Side-chain requirements for a minibinder to ribonuclease P protein

The target is the protein component of ribonuclease P, the enzyme that matures the 5′ ends of transfer RNAs, from an Alphaproteobacteria bacterium. Its site combines helix, strand and loop, with basic side chains surrounding a nonpolar patch. All structures and binding effects described here come from computation rather than measurement.

Target sequence: MGRKLETLKVRTDFLRVAGGGRRAAGRGLVVQAAPRPHQPSGAARIRVGFTASRKVGNAVVRNRAKRRLRAAAASVLPALGQPGTDYVLIARAGTADRPFAELVADLEAALRRIGGGGAPRPSGAGRASLSHEASGEAHQARH

Starting binder, 93 residues: EEEYYYYFQDEDDFDNYLEIVFDFDRPQPVPGEELERIMRAYRRFMRPGLSPRERERAFRELMRIFRRTARRYNVPEEDVRLFERIMRRMLRQ

Folding the sequences together gives this model.
Amino acid sequence: MGRKLETLKVRTDFLRVAGGGRRAAGRGLVVQAAPRPHQPSGAARIRVGFTASRKVGNAVVRNRAKRRLRAAAASVLPALGQPGTDYVLIARAGTADRPFAELVADLEAALRRIGGGGAPRPSGAGRASLSHEASGEAHQARH
Amino acid sequence: EEEYYYYFQDEDDFDNYLEIVFDFDRPQPVPGEELERIMRAYRRFMRPGLSPRERERAFRELMRIFRRTARRYNVPEEDVRLFERIMRRMLRQ
Repeated sequence: MGRKLETLKVRTDFLRVAGGGRRAAGRGLVVQAAPRPHQPSGAARIRVGFTASRKVGNAVVRNRAKRRLRAAAASVLPALGQPGTDYVLIARAGTADRPFAELVADLEAALRRIGGGGAPRPSGAGRASLSHEASGEAHQARH
Repeated sequence: EEEYYYYFQDEDDFDNYLEIVFDFDRPQPVPGEELERIMRAYRRFMRPGLSPRERERAFRELMRIFRRTARRYNVPEEDVRLFERIMRRMLRQ
């Protein structure tokens, strides 16, 4: 089955995915997904990138979190990723220390939500807004 | 359906977006106070209970601070336009 994972490396690809794709969050990560632009003929490859902001921790913690997300992606995306899709996996504060099997399960669950098996929607159909604890989304006016 | 993917769903989404805009692949990191200033303006925009006029003012202030910081650190204009597009959609919600 040799479907390869390519790495997203370019800043503008990360911004495109963050600003124009689908999203699902789990306890150990957030997954963003968007179609890959300009696919070469015949190749429906998957690309994946990794981010960890300063609030995740210092450089050591962030690098560990990204390595763990990369490992989870390698074990999951070849089977569950959509061909021709770019993914960004975003670390959370607990990513570096969460048991690896749980990170894998988080990613699997997030991909199933993105992949259309009950695609997540922001709550309220009125689109996303900052909702306090309502995990979903609120309607129009936002806080 | 794709439009609801543009919205930041919590503060961590916004923080990650700023990190990509300002610190990804940069030779020197943007000072944390610059990013915190933007984050504070975002929190004001997202505050519950704002009137439409108050939200509009908070939107303009967020954009003013974001654009100033983006100019100072040479963020491409296309990235600023994308951010504005996202925030304008949130304003209309």

Initially, the binder's first helix lays Y17, I20 and V21 against the target patch formed by F14, L15 and A18, while acidic binder residues face target R11, R23 and R54. Each mutant is built on and compared with the working design, the best obtained up to that point.

1. Swapped into the working design, E2D and D13H are predicted to impair binding. Binder E2, in the N-terminal loop, only grazes target P35, whereas D13, in the first helix, lies against target R23 and forms a salt bridge with it. The mutant cannot be placed reliably on the target. Loss of the charge pair is a plausible cause, although the changes are not separated here, and neither is kept.

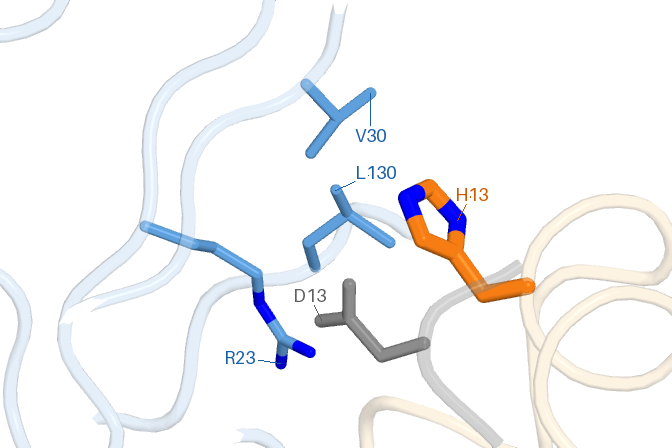
D13H near target R23, V30 and L130, with the old side chain in gray, the new one in orange and target residues in blue. In every panel, a dashed line is a polar contact in that particular model; only those that persist from model to model count as bonds in the text.

2. If Q9F and D15E are introduced, the predicted verdict is essentially no change. At binder loop position 9, phenylalanine extends the glutamine's contact with target R23 to A24, A25 and V30. In the first helix, E15 trades the aspartate's hydrogen bond to target S53 for a salt bridge with K55. The binder moves, however, and its D10 loses a bridge to target R23. Gains and losses may cancel, and the working design stands.

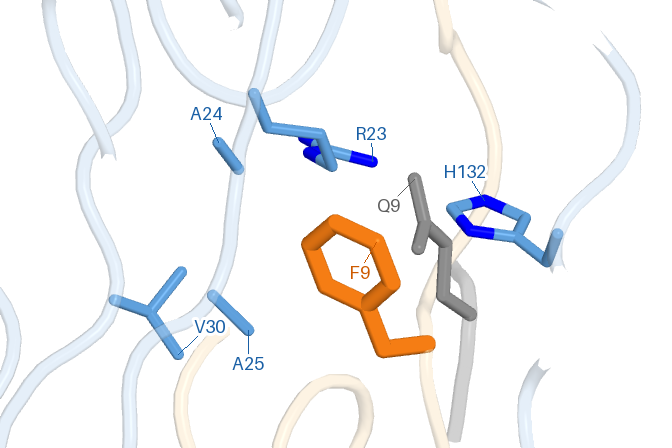
Q9F with target R23, A24, A25, V30 and H132, the old binder superimposed on the new pose.

3. In the D15E and D23Y mutant, the modelled association is about as strong as in the working design. Binder E15 leaves target S53 and K55 to pair with R54, while tyrosine at position 23 of the same helix replaces a salt bridge to R54 with simple packing. Binder V30 also loses its backbone hydrogen bond to that arginine. One acid may be substituting for the other, and the pair is not retained.

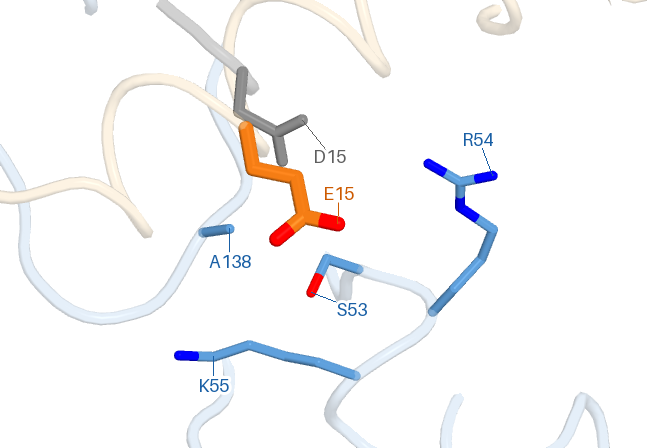
D15E with target S53, R54, K55 and A138.

4. Under D10T and R89Q, predicted binding is better. Binder loop residue 10 gives up salt bridges to target R23 and R92, leaving threonine only brushing R23. Position 89, in the fourth helix, has no persistent target contact before or after. As the binder resettles, its D15 pairs with target K55, E19 hydrogen-bonds to the R54 backbone, and D79 to T12. The benefit may lie in this repositioning, or in removing a positive charge from a binder facing a basic protein. Both changes are carried forward.

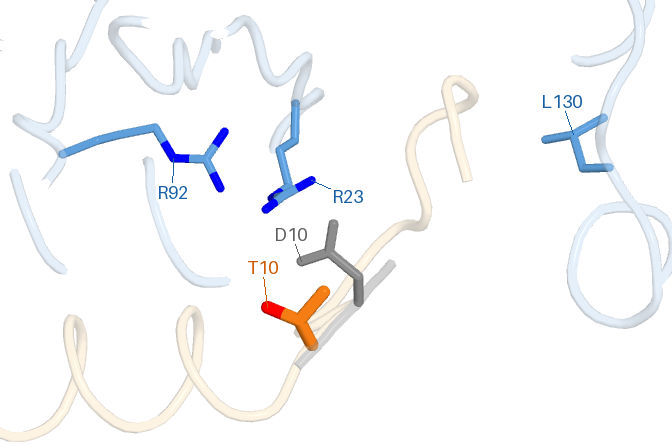
D10T with target R23, R92 and L130.

5. Versus the working design, the D13N mutant is predicted to be the weaker binder. Asparagine nearly matches aspartate in shape but lacks the charge that pairs with target R23, and no dependable binding arrangement emerges. This suggests that the charge itself matters, and binder D13 stays.

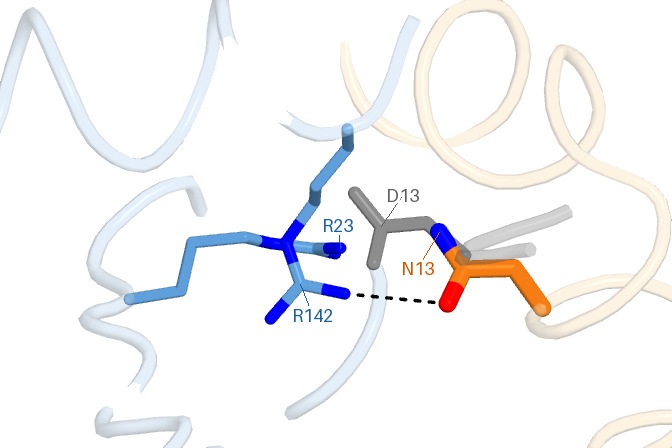
D13N with target R23 and R142.

6. Introduced together, F24D and Q93E severely impair predicted binding. Binder F24, in the loop after the first helix, rests against target R11 and F14 and hydrogen-bonds to R11 through its backbone. The terminal Q93 merely skims target R127. The mutant has no well-defined placement, possibly because a small charged group cannot replace a ring against nonpolar surface, though Q93E may contribute. Both are discarded.

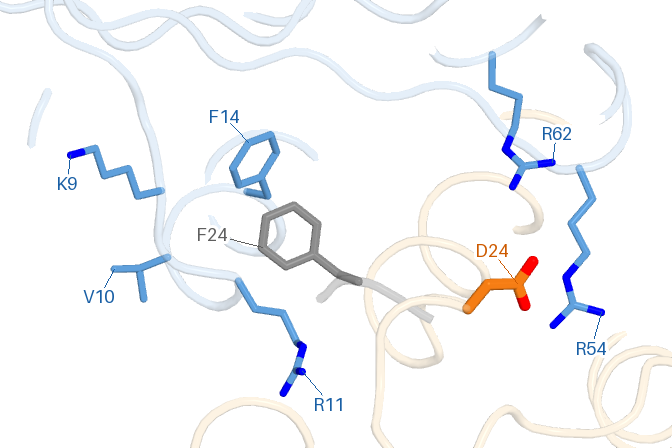
F24D with target K9, V10, R11, F14, R54 and R62, the mutant superimposed on the earlier design's pose.

7. With Y7G and G32Y, the computed verdict is improvement. Binder Y7 hardly reaches target G19, but glycine forms a backbone-to-backbone hydrogen bond with it, perhaps because a more flexible loop can approach closely. In the second helix, position 32 goes from marginal contact with target R54 to none that lasts. The binder also shifts, its E19 engaging target S53 and R54, and its F24 reaching V10. Credit cannot be divided, and both changes enter the working design.

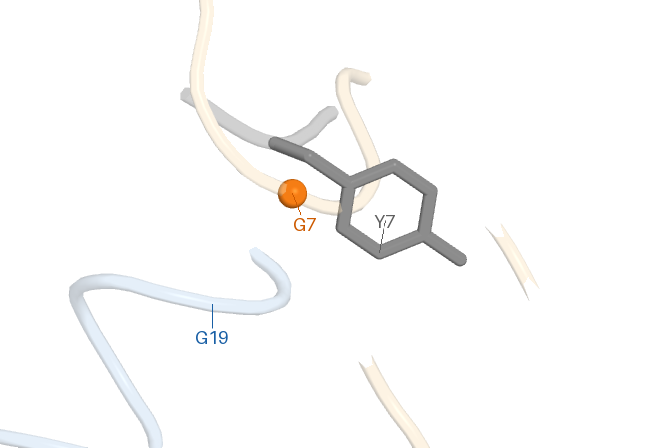
Y7G with target G19, the old binder superimposed on the new pose.

8. In the L35F mutant, the predicted association is weaker than in the working design. The larger side chain, in the binder's second helix, turns a glancing contact with target R54 into real packing. Yet the binder is displaced, losing the hydrogen bonds from its G7 to target G19 and from its E19 to S53. The added bulk seems to cost more than it supplies, so leucine remains.

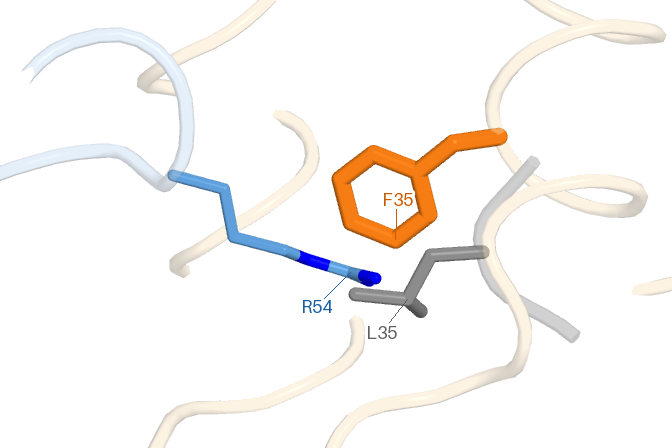
L35F with target R54.

9. Under D15E alone, modelled binding is better. Binder D15 now lies at the fringe of target S53 and K55, whereas glutamate, one methylene longer, runs alongside K55 and forms a salt bridge. Binder D25 also gains a bridge to target R11, although E19 loses its bridge to R54 and hydrogen bonds to target T12 lapse. The extra reach probably helps; in mutants 2 and 3, companion changes or the earlier background may have hidden the benefit. D15E is adopted.

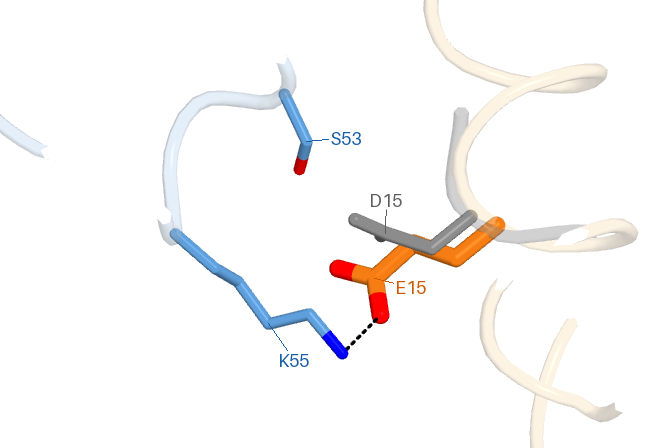
D15E with target S53 and K55.

10. Compared with the working design, the D23Y mutant is expected to bind far more weakly. Tyrosine lies against target R54 but cannot replace the salt bridge. Binder E19 takes up that arginine while losing its hydrogen bond to target S53. At target R11, the bridge from binder D25 disappears and the like-charged binder R26 draws near. An acid here appears to hold the surrounding charges in register, at least in this background, and D23 is kept.

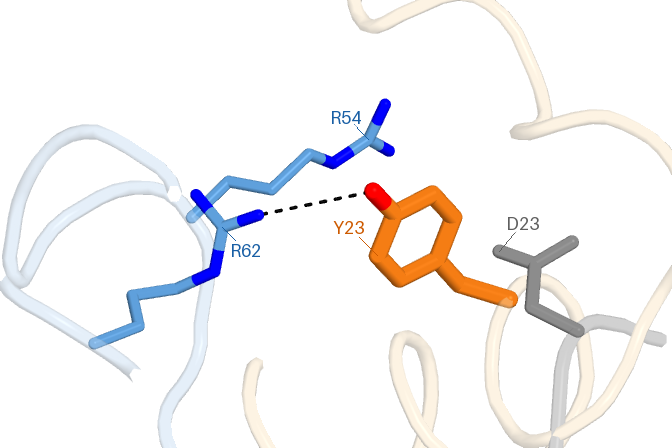
D23Y with target R54 and R62.

11. Placed in the working design, F24A impairs predicted binding. The ring covers target K9, R11 and F14, whereas alanine only brushes R54 and R62. The binder slips, so that its I20 leaves target F14 and its E19 loses hydrogen bonds to S53 and R54. Consistent with mutant 6, the position seems to need nonpolar bulk, and F24 stays.

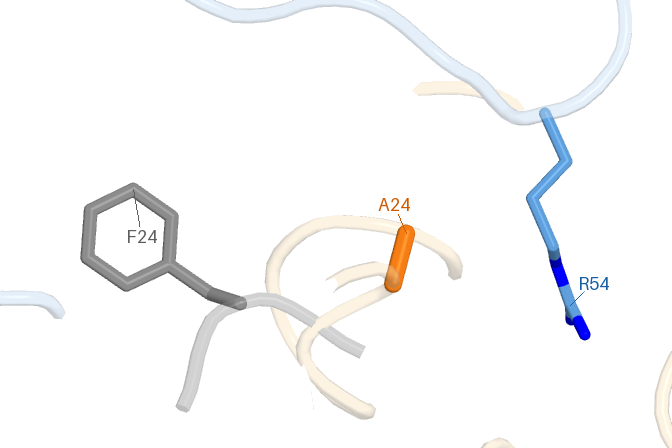
F24A with target R54, the old binder superimposed on the new pose.

12. If D25N is introduced, the prediction is impairment. This binder loop residue forms a salt bridge with target R11, while the neutral amide holds no lasting contact and the binder shifts. With size nearly unchanged, lost charge is the likely explanation, and the change is dropped.

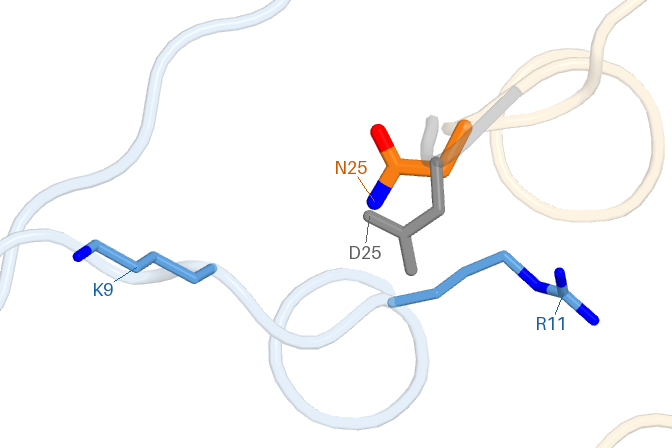
D25N with target K9 and R11.

13. In the T10D mutant, the computed association is weaker than in the working design. Restoring the binder's original aspartate converts a faint contact with target R23 into a salt bridge and moves the binder. The contacts do not explain the decline, but it supports a contribution from D10T in mutant 4. Threonine is retained.

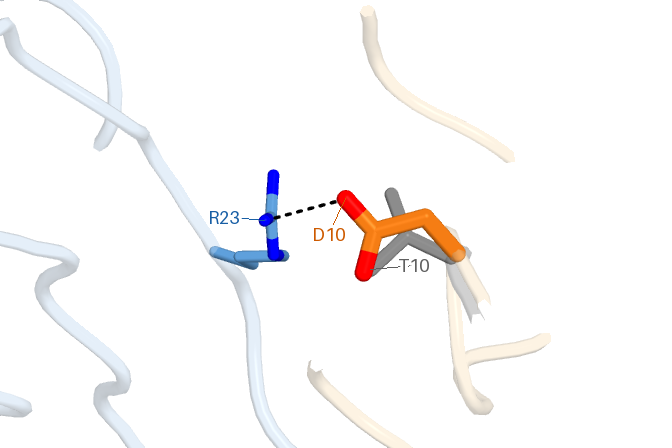
T10D with target R23.

14. Under Y17K, predicted binding is worse. Lysine in the binder's first helix still touches target L15 and A18, but a flexible, charged chain probably covers this nonpolar surface less well than a ring, particularly on a basic target. Binder Y5 loses contact with target G20, Q9 with R23, and E19 with the R54 backbone. Despite new backbone hydrogen bonds to target R11, the change is not kept.

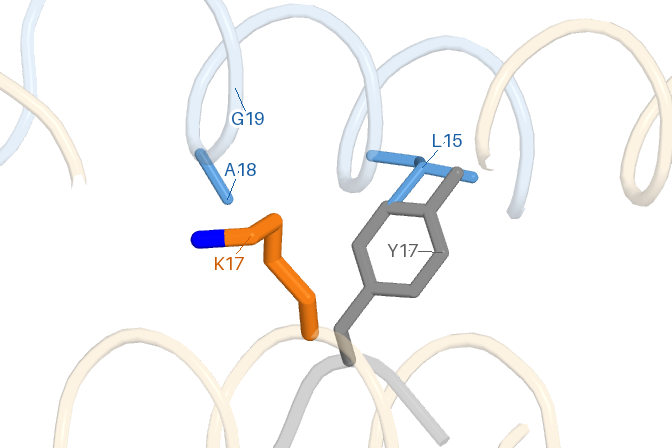
Y17K with target L15, A18 and G19.

15. Against the working design, the Y4A mutant is predicted to be the weaker binder. In the binder's N-terminal loop, Y4 lightly touches target G20, G21, R22 and P120, and alanine maintains none of these contacts. Binder E15 also stops lying against target K55. The ring may steady the binder's orientation despite its peripheral position, and it is retained.

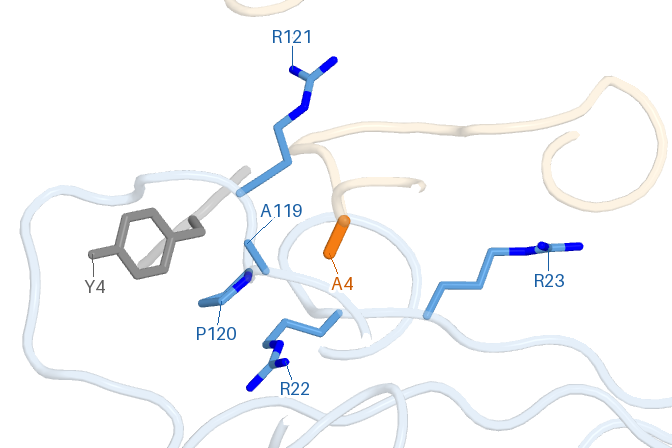
Y4A with target R22, R23, A119, P120 and R121, the old binder superimposed on the new pose.

16. Swapped into the working design, D13A greatly impairs predicted binding. Alanine loses the salt bridge and scarcely reaches target R23. The disturbance spreads: binder D12 parts from target K55, E19 from S53 and I20 from T51, while binder R26 approaches target R11. Together with the histidine and asparagine mutants, this points to D13 as an anchor, and it stays.

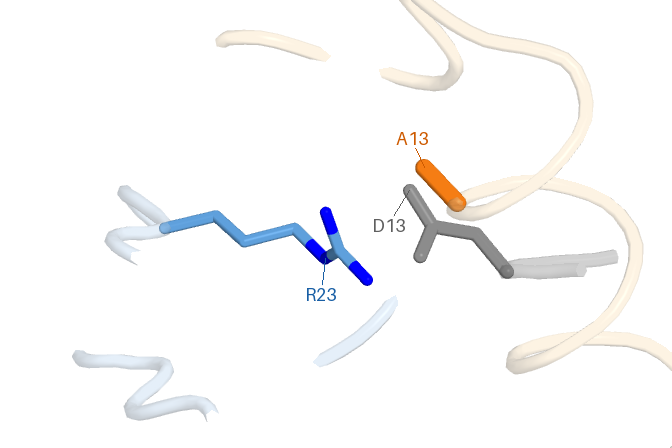
D13A with target R23.

17. If V21A is introduced, the predicted verdict is improvement. Alanine preserves the contact with target L15 and adds a backbone hydrogen bond to R11. Binder F8 now meets target G19, while E78 and D79 engage T12. The smaller side chain may let the first helix seat more closely, and the change is adopted.

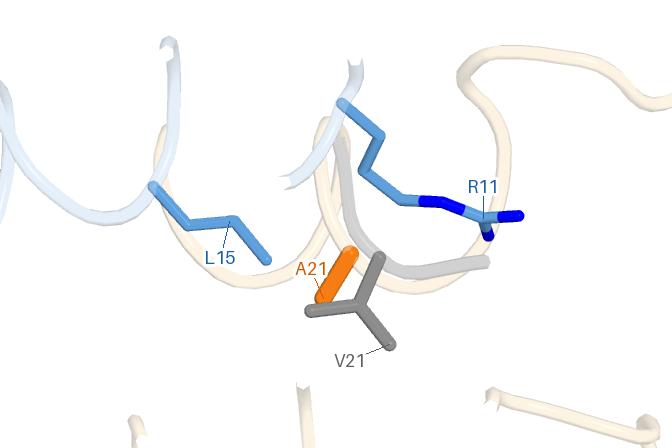
V21A with target R11 and L15.

The best design overall carries Y7G, D10T, D15E, V21A, G32Y and R89Q. It is predicted to bind far better than the starting binder, with a confidently modelled interface.

Final sequence: EEEYYYGFQTEDDFENYLEIAFDFDRPQPVPYEELERIMRAYRRFMRPGLSPRERERAFRELMRIFRRTARRYNVPEEDVRLFERIMRQMLRQ

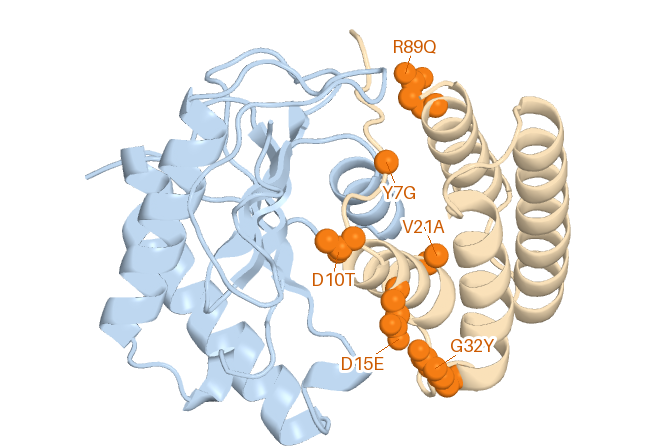
The final complex, with the target in pale blue, the binder in pale orange and side chains that differ from the start as orange spheres.

The predictions favor a nonpolar center bordered by well-placed acids. Binder Y17 and F24 are best kept aromatic, flanking I20 on the patch around target F14, L15 and A18, with a small alanine at position 21. Around them, binder D13 pairs with target R23, the longer E15 with K55, D23 with R54 and D25 with R11. The N-terminal loop does best with tyrosine at position 4 and threonine at 10; glycine at 7 hydrogen-bonds to target G19, though it was only tested alongside G32Y. The predictions disfavor neutralizing the acids at binder positions 13, 23 and 25, removing the rings at 4, 17 and 24, or enlarging L35 to phenylalanine. An additional contact, even a salt bridge such as that from binder D10, need not improve predicted binding.